User: The target is an MSMEG_0570 family protein.

Target sequence: MPERYVVVRWPDGPSLRIYSPSTVVEDYFRAGELYPVGDFVRRSREALTIASDRVLAAYGFPCANAARSMAVIADHARSFPTGDVLVEGIES

Starting minibinder: SPPASADEFALMYEYYEEFARAARRAGTRELRRRVKELYRRFMRAFEQDDPEGMREAVAEVAALQ

Predicted complex (target, then binder):
Amino acid sequence: MPERYVVVRWPDGPSLRIYSPSTVVEDYFRAGELYPVGDFVRRSREALTIASDRVLAAYGFPCANAARSMAVIADHARSFPTGDVLVEGIES
Amino acid sequence: SPPASADEFALMYEYYEEFARAARRAGTRELRRRVKELYRRFMRAFEQDDPEGMREAVAEVAALQ
């Protein structure tokens, strides 16, 4: 399945890459756009749930890397309950 | 309240392994569908910052035959 990386910047930090096992993240984010943290989490959860479903349906196993991505997002969101996340781009 | 500690992040991989183990063991279409449903519930609880819901989903998946 075509993987993607959402390149993001949380309010305090350098860019980091968030893995998705599917292109579906392209339907949820636009390069250069700011998202309030709550909105970013909601969009990420929806996109990564769809992507995880596709991996599970295709291979019979939950996607480990999608689970890691969700954990990374949750950790950062707890540090920044308010503020904005910049989506710098989506890479292959 | 303050964000959860790094311990919750580490537990995400332990929780993932319960679902992966259940998926490997699921020998029927119904069991595979049930594992998928529990994993979706787990992910929704995770997104909603609901650790109780996460633990409930993990406990249910661990109990599957």

Model: All structures and binding changes here are computed predictions, not measurements.

User: Does Y16F+E47Y in the binder improve binding, or is it a liability?

Model: It's a predicted liability. Position 16 on helix 1 loses its hydroxyl, and position 47 on helix 2 trades an acid for an aromatic ring. Neither this candidate nor the start has a reliable placement on the target, so contacts can't explain the result. The start remains the working design.

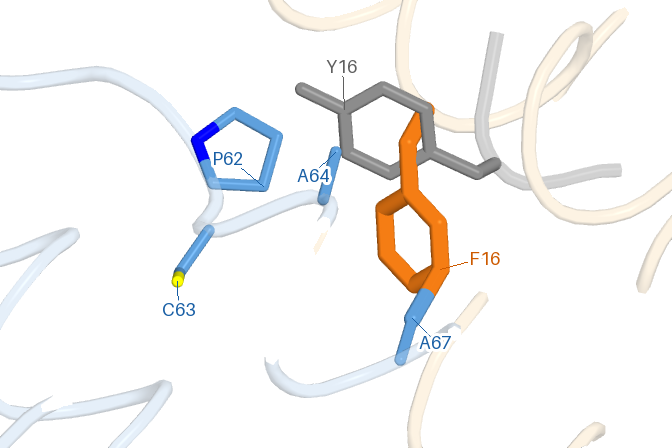
Y16F is shown with the old side chain gray, the new one orange, and target P62, C63, A64 and A67 blue. Each close-up shows one of several predicted models, with close polar atoms joined by dashes; the description keeps to bonds found in a majority of the models.

User: Does M43F+E47Q tighten or loosen the modelled complex?

Model: It loosens the modelled complex. On helix 2, a flexible methionine becomes a rigid ring and an acid becomes an amide. Their partners on the target are uncertain.

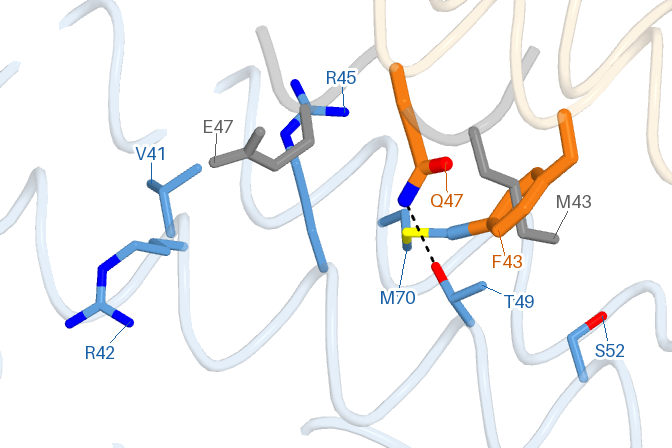
M43F+E47Q is shown with target residues including R45, T49, S52 and M70.

User: Does M12L+Y16F undermine the working design?

Model: Yes, it's predicted to undermine it. Both helix 1 mutations are conservative, adding a branch at 12 and removing a hydroxyl at 16, and the binder still has no clear docking position.

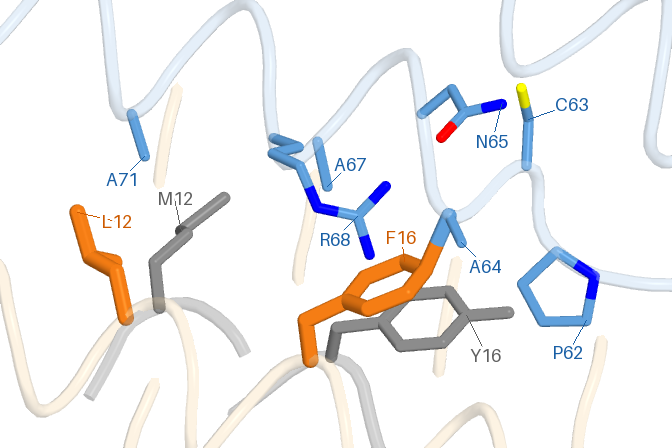
M12L+Y16F appears with target residues including P62, A64, A67 and A71.

User: Is the interaction likely to be reinforced by R24Q+R44A?

Model: No, it's predicted to weaken. Each helix gives up a positive charge, but there are no dependable contacts to say why that might matter.

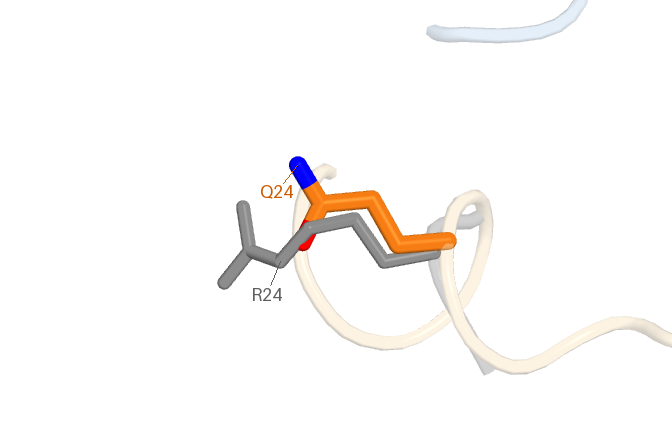
R24Q is shown with the old binder laid onto the new pose and no target residue close enough to draw.

User: Explain what E8W+M43Q does to binding.

Model: It impairs predicted binding. Helix 1 swaps an acid for a bulky ring, while helix 2 swaps a hydrophobic side chain for a polar one. The interface stays unresolved.

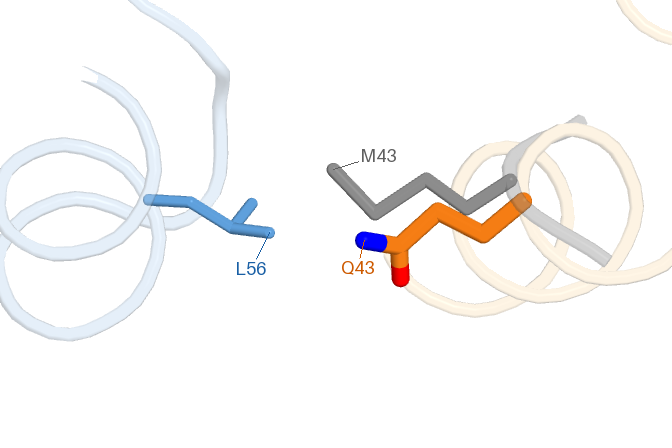
M43Q appears near target L56, with the old binder laid onto the new pose.

User: Would R40A+R44Q be worth keeping?

Model: No, computed binding declines. Two arginines a turn apart on helix 2 become neutral, and the placement is too uncertain to tie the decline to a contact.

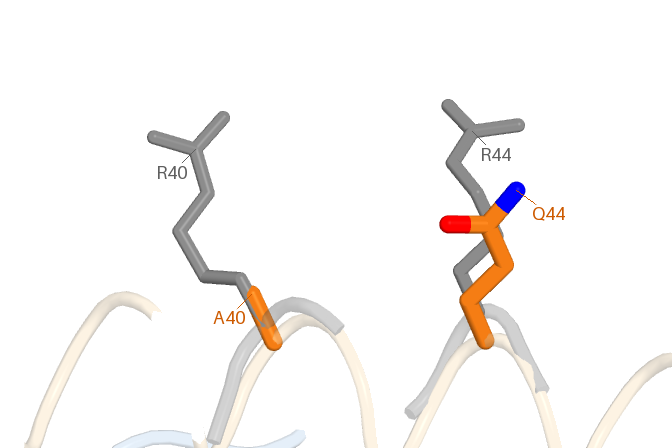
R40A+R44Q is shown with the old binder overlaid on the new pose and no target residue within drawing range.

User: Does E8W+R44M improve binding, or is it a liability?

Model: It's a liability in the model. A charged residue on each helix turns hydrophobic, yet no convincing interface forms.

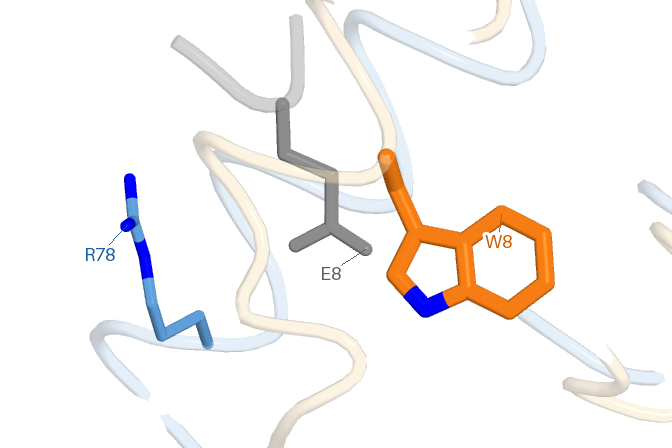
E8W is shown near target R78.

User: In the model, does K36M+M43S tighten or loosen the complex?

Model: The modelled complex loosens. Helix 2 loses a charge at 36 and hydrophobic bulk at 43. Again, no trustworthy contacts explain it.

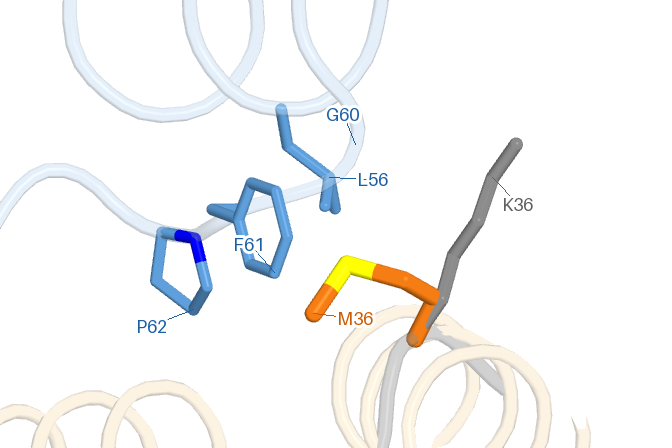
K36M appears with target L56, G60, F61 and P62, with the old binder laid onto the new pose.

User: Does Y16H+Y39F undermine the working design?

Model: Yes, predicted binding falls. The ring at 16 shrinks to an imidazole, and the ring at 39 on helix 2 loses its hydroxyl. Docking remains ambiguous, and the start is still the working design.

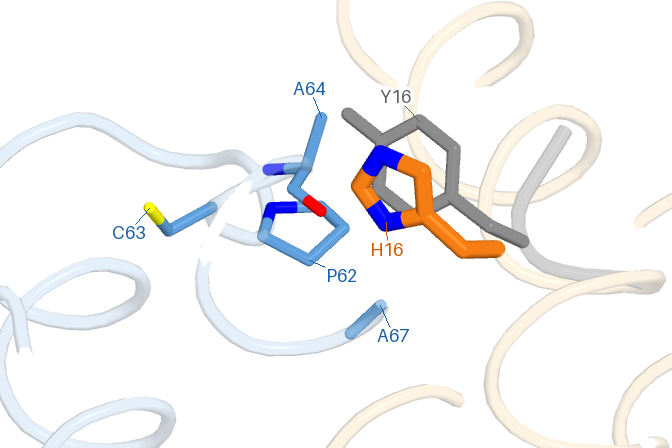
Y16H is shown with target P62, C63, A64 and A67.

User: Is M12F+E47V likely to reinforce the interaction?

Model: Yes, it's predicted to reinforce it, and the binder now has a well-defined placement. On helix 1, F12 rests against target A67 and M70, while on helix 2, V47 meets target T49. The ring plausibly suits that nonpolar patch, and valine may suit threonine's methyl group. There are no reliable earlier contacts for comparison, and neither mutation can be credited alone. This candidate becomes the working design.

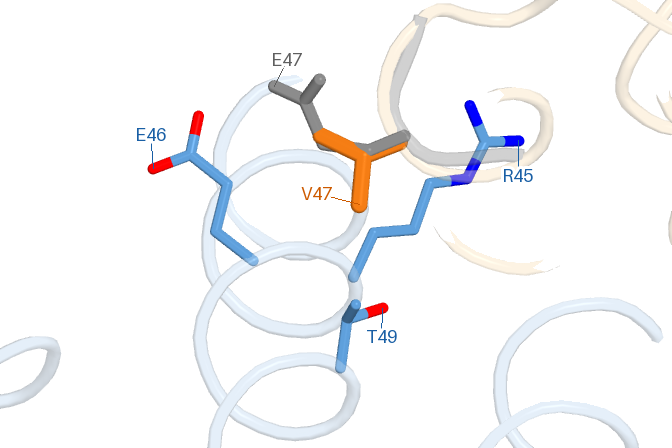
E47V appears with target R45, E46 and T49, with the old binder laid onto the new pose.

User: What does F9Y+V47L do to binding?

Model: It leaves predicted binding about the same. F9 on helix 1 lies against target R45 and A74, whereas Y9 only grazes target D75. Position 47 moves from target T49 to R45 and E46. These shifts don't explain the even result, and the working design stays.

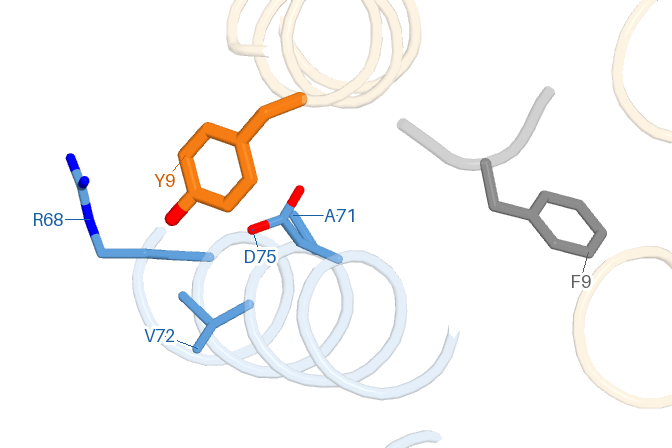
F9Y appears with target R68, A71, V72 and D75, with the old binder overlaid on the new pose.

User: If R40Y+F46D were adopted, would it be worth keeping?

Model: No, predicted binding declines sharply. On helix 2, R40 forms a salt bridge with target D53 and leans on L56, while F46 contacts target R45 and M70. The candidate loses its defined placement. Removing the charge pair and putting an acid beside methionine could both contribute.

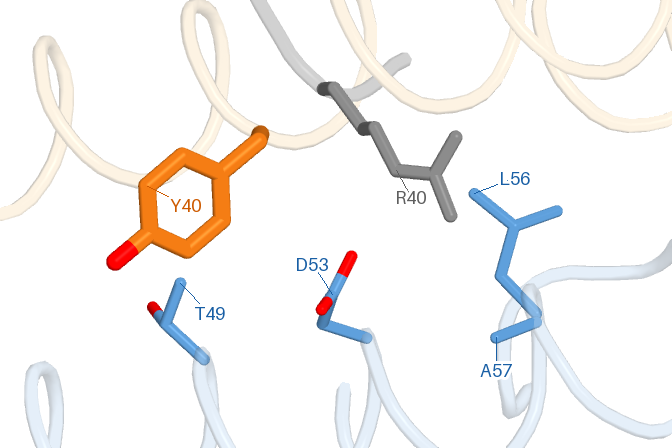
R40Y is shown with target T49, D53, L56 and A57.

User: Is Y16L+Y39L an improvement or a liability?

Model: It's a large predicted liability. Binder Y16 covers target P62, C63, A64 and A67 and hydrogen-bonds to the backbone of P62 and A64. Binder Y39 also touches that proline. With the leucines, no reliable interface remains. Aromatic rings stack well on proline, so losing both may be the problem.

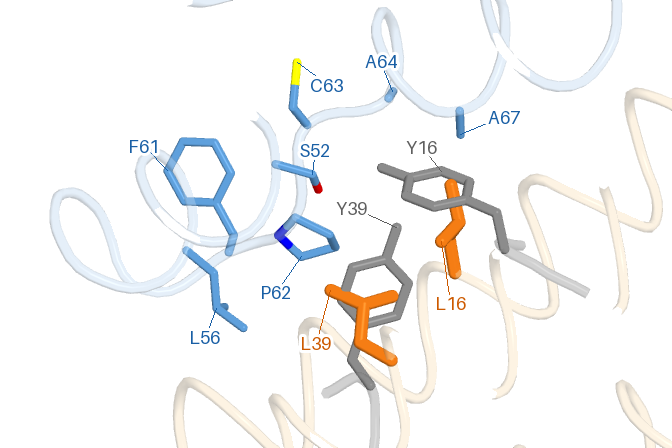
Y16L+Y39L appears with target residues including L56, P62, A64 and A67.

User: Does R24V+Y39L tighten or loosen the modelled complex?

Model: It greatly loosens the modelled complex, and docking becomes uncertain. R24 on helix 1 has no consistent target contact, so suspicion falls on losing the Y39 ring from target P62. However, valine is a poor helix former and could also do harm at 24.

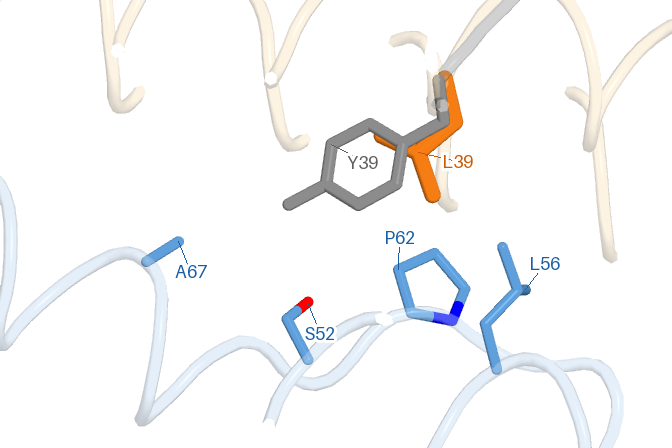
Y39L is shown with target S52, L56, P62 and A67.

User: Does P2F+A10Y undermine what the working design already does well?

Model: No, it's predicted to build on it. In the binder's N-terminal loop, P2 touches target P81, whereas F2 reaches target V41 and A77. On helix 1, A10 only brushes target A74, D75 and R78, while Y10 settles against A74. The larger side chains probably cover more nonpolar surface, though their separate effects are unknown. Both join the working design.

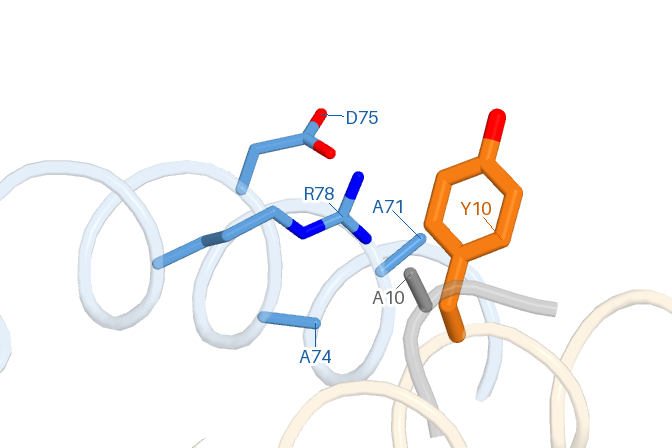
A10Y appears with target A71, A74, D75 and R78.

User: Is the interaction likely to be reinforced by F2V+F46W?

Model: No, it's expected to weaken. V2 loses the contacts F2 makes with target V41 and A77, and binder Y10 comes away from target A74. W46 keeps both the backbone hydrogen bond to target R45 and the packing with R45 and M70. That suggests the smaller residue at 2 is responsible, without clearing the tryptophan.

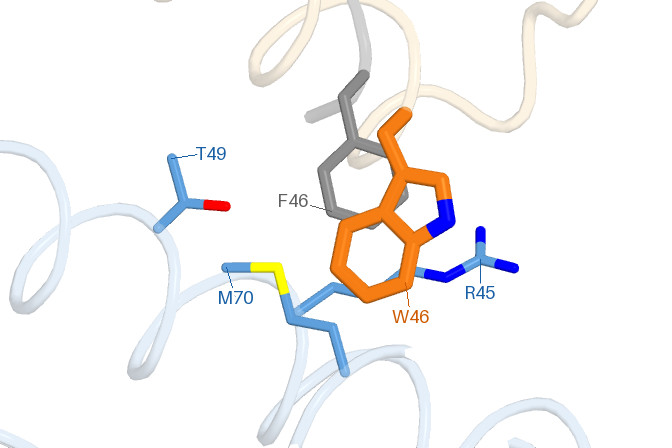
F46W is shown with target R45, T49 and M70.

User: Explain what A23K+V47D does to binding.

Model: It severely impairs predicted binding, leaving no dependable placement. A23 on helix 1 only skims target F61 and P62, while V47 sits against target T49. The starting design also has an acid at 47 and docks poorly, so negative charge may be unwelcome there. The long lysine might also crowd the target's loop.

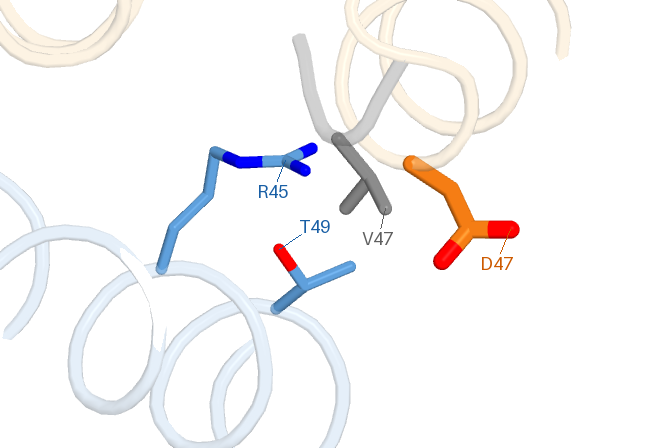
V47D appears with target R45 and T49.

User: Would A6E+F12I be worth keeping?

Model: No, computed binding drops steeply and the interface becomes uncertain. Binder A6, in the N-terminal loop, lightly touches target A74, and F12 covers target A67 and M70. Glutamate may fit poorly beside the alanine, and isoleucine may lack the ring's reach.

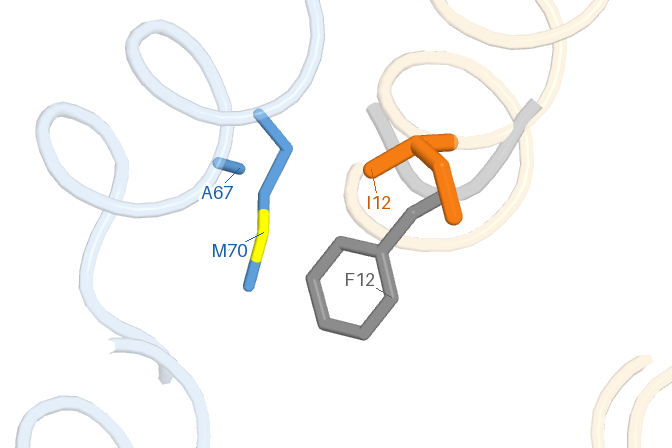
F12I appears with target A67 and M70, with the candidate laid onto the earlier design's pose.

User: Does Y16H+D49I improve binding, or is it a liability?

Model: It greatly improves predicted binding. H16 gives up tyrosine's hydrogen bonds to the target backbone but still lies against P62, C63, A64 and A67. In the loop after helix 2, the D49 salt bridge to target R45 gives way to I49 packing on the same arginine, perhaps along its nonpolar stem. Losing polar bonds doesn't readily explain such a gain. Y16H also fares worse when paired with Y39F in the starting design, so context may matter, and neither mutation gets sole credit. Both are carried forward.

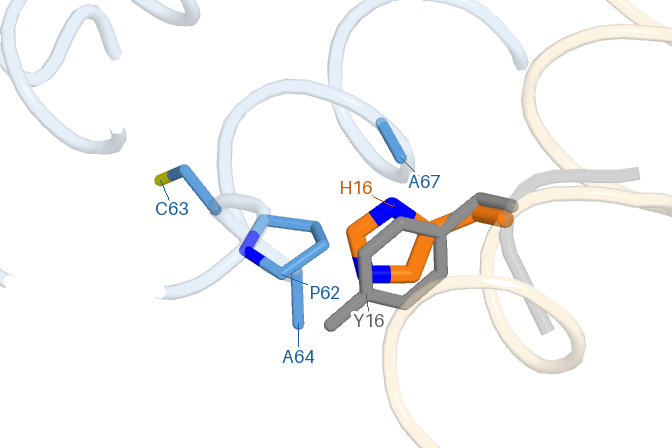
Y16H appears beside target P62, C63, A64 and A67.

User: Which design is best overall?

Model: The one carrying P2F+A10Y+M12F+Y16H+E47V+D49I. It has a confidently modelled interface and is predicted to bind far better than the start.

Final sequence: SFPASADEFYLFYEYHEEFARAARRAGTRELRRRVKELYRRFMRAFVQIDPEGMREAVAEVAALQ

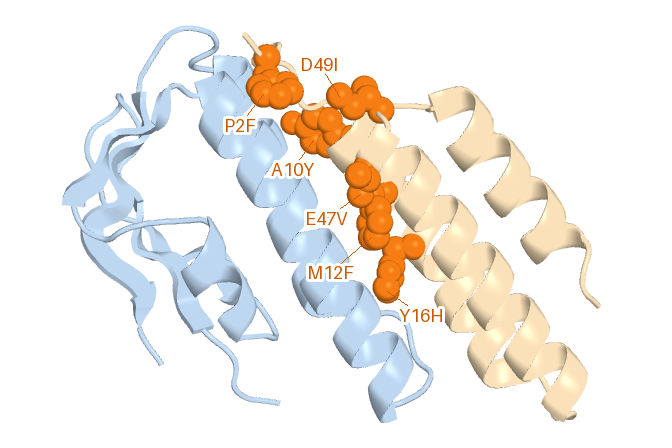
The whole final complex shows the target in pale blue, the binder in pale orange, and side chains that differ from the start as orange spheres.

User: What does this target want from a binder?

Model: The predictions favor a row of rings along helix 1. F9 sits among target V41, S44, R45, M70 and I73, and Y10 meets target A74, D75 and R78, hydrogen-bonding to D75. F12 covers target A67 and M70, Y13 covers target A67, R68 and A71, and H16 lies along target P62 to A64. In the preceding loop, F2 now contacts target G38 and R42.

On helix 2 and the following loop, they favor mostly hydrophobic side chains: Y39 on target L56 and P62, M43 and V47 around target T49, and F46 and I49 on target R45. Two salt bridges accompany this packing, from binder E8 to target R45 and from binder R40 to target D53.

The predictions argue against acids at binder positions 46 and 47, against replacing R40 or M43, and against trading the rings at 2, 12, 16 or 39 for branched aliphatic side chains. Every candidate pairs two mutations, so each single-position preference is an inference.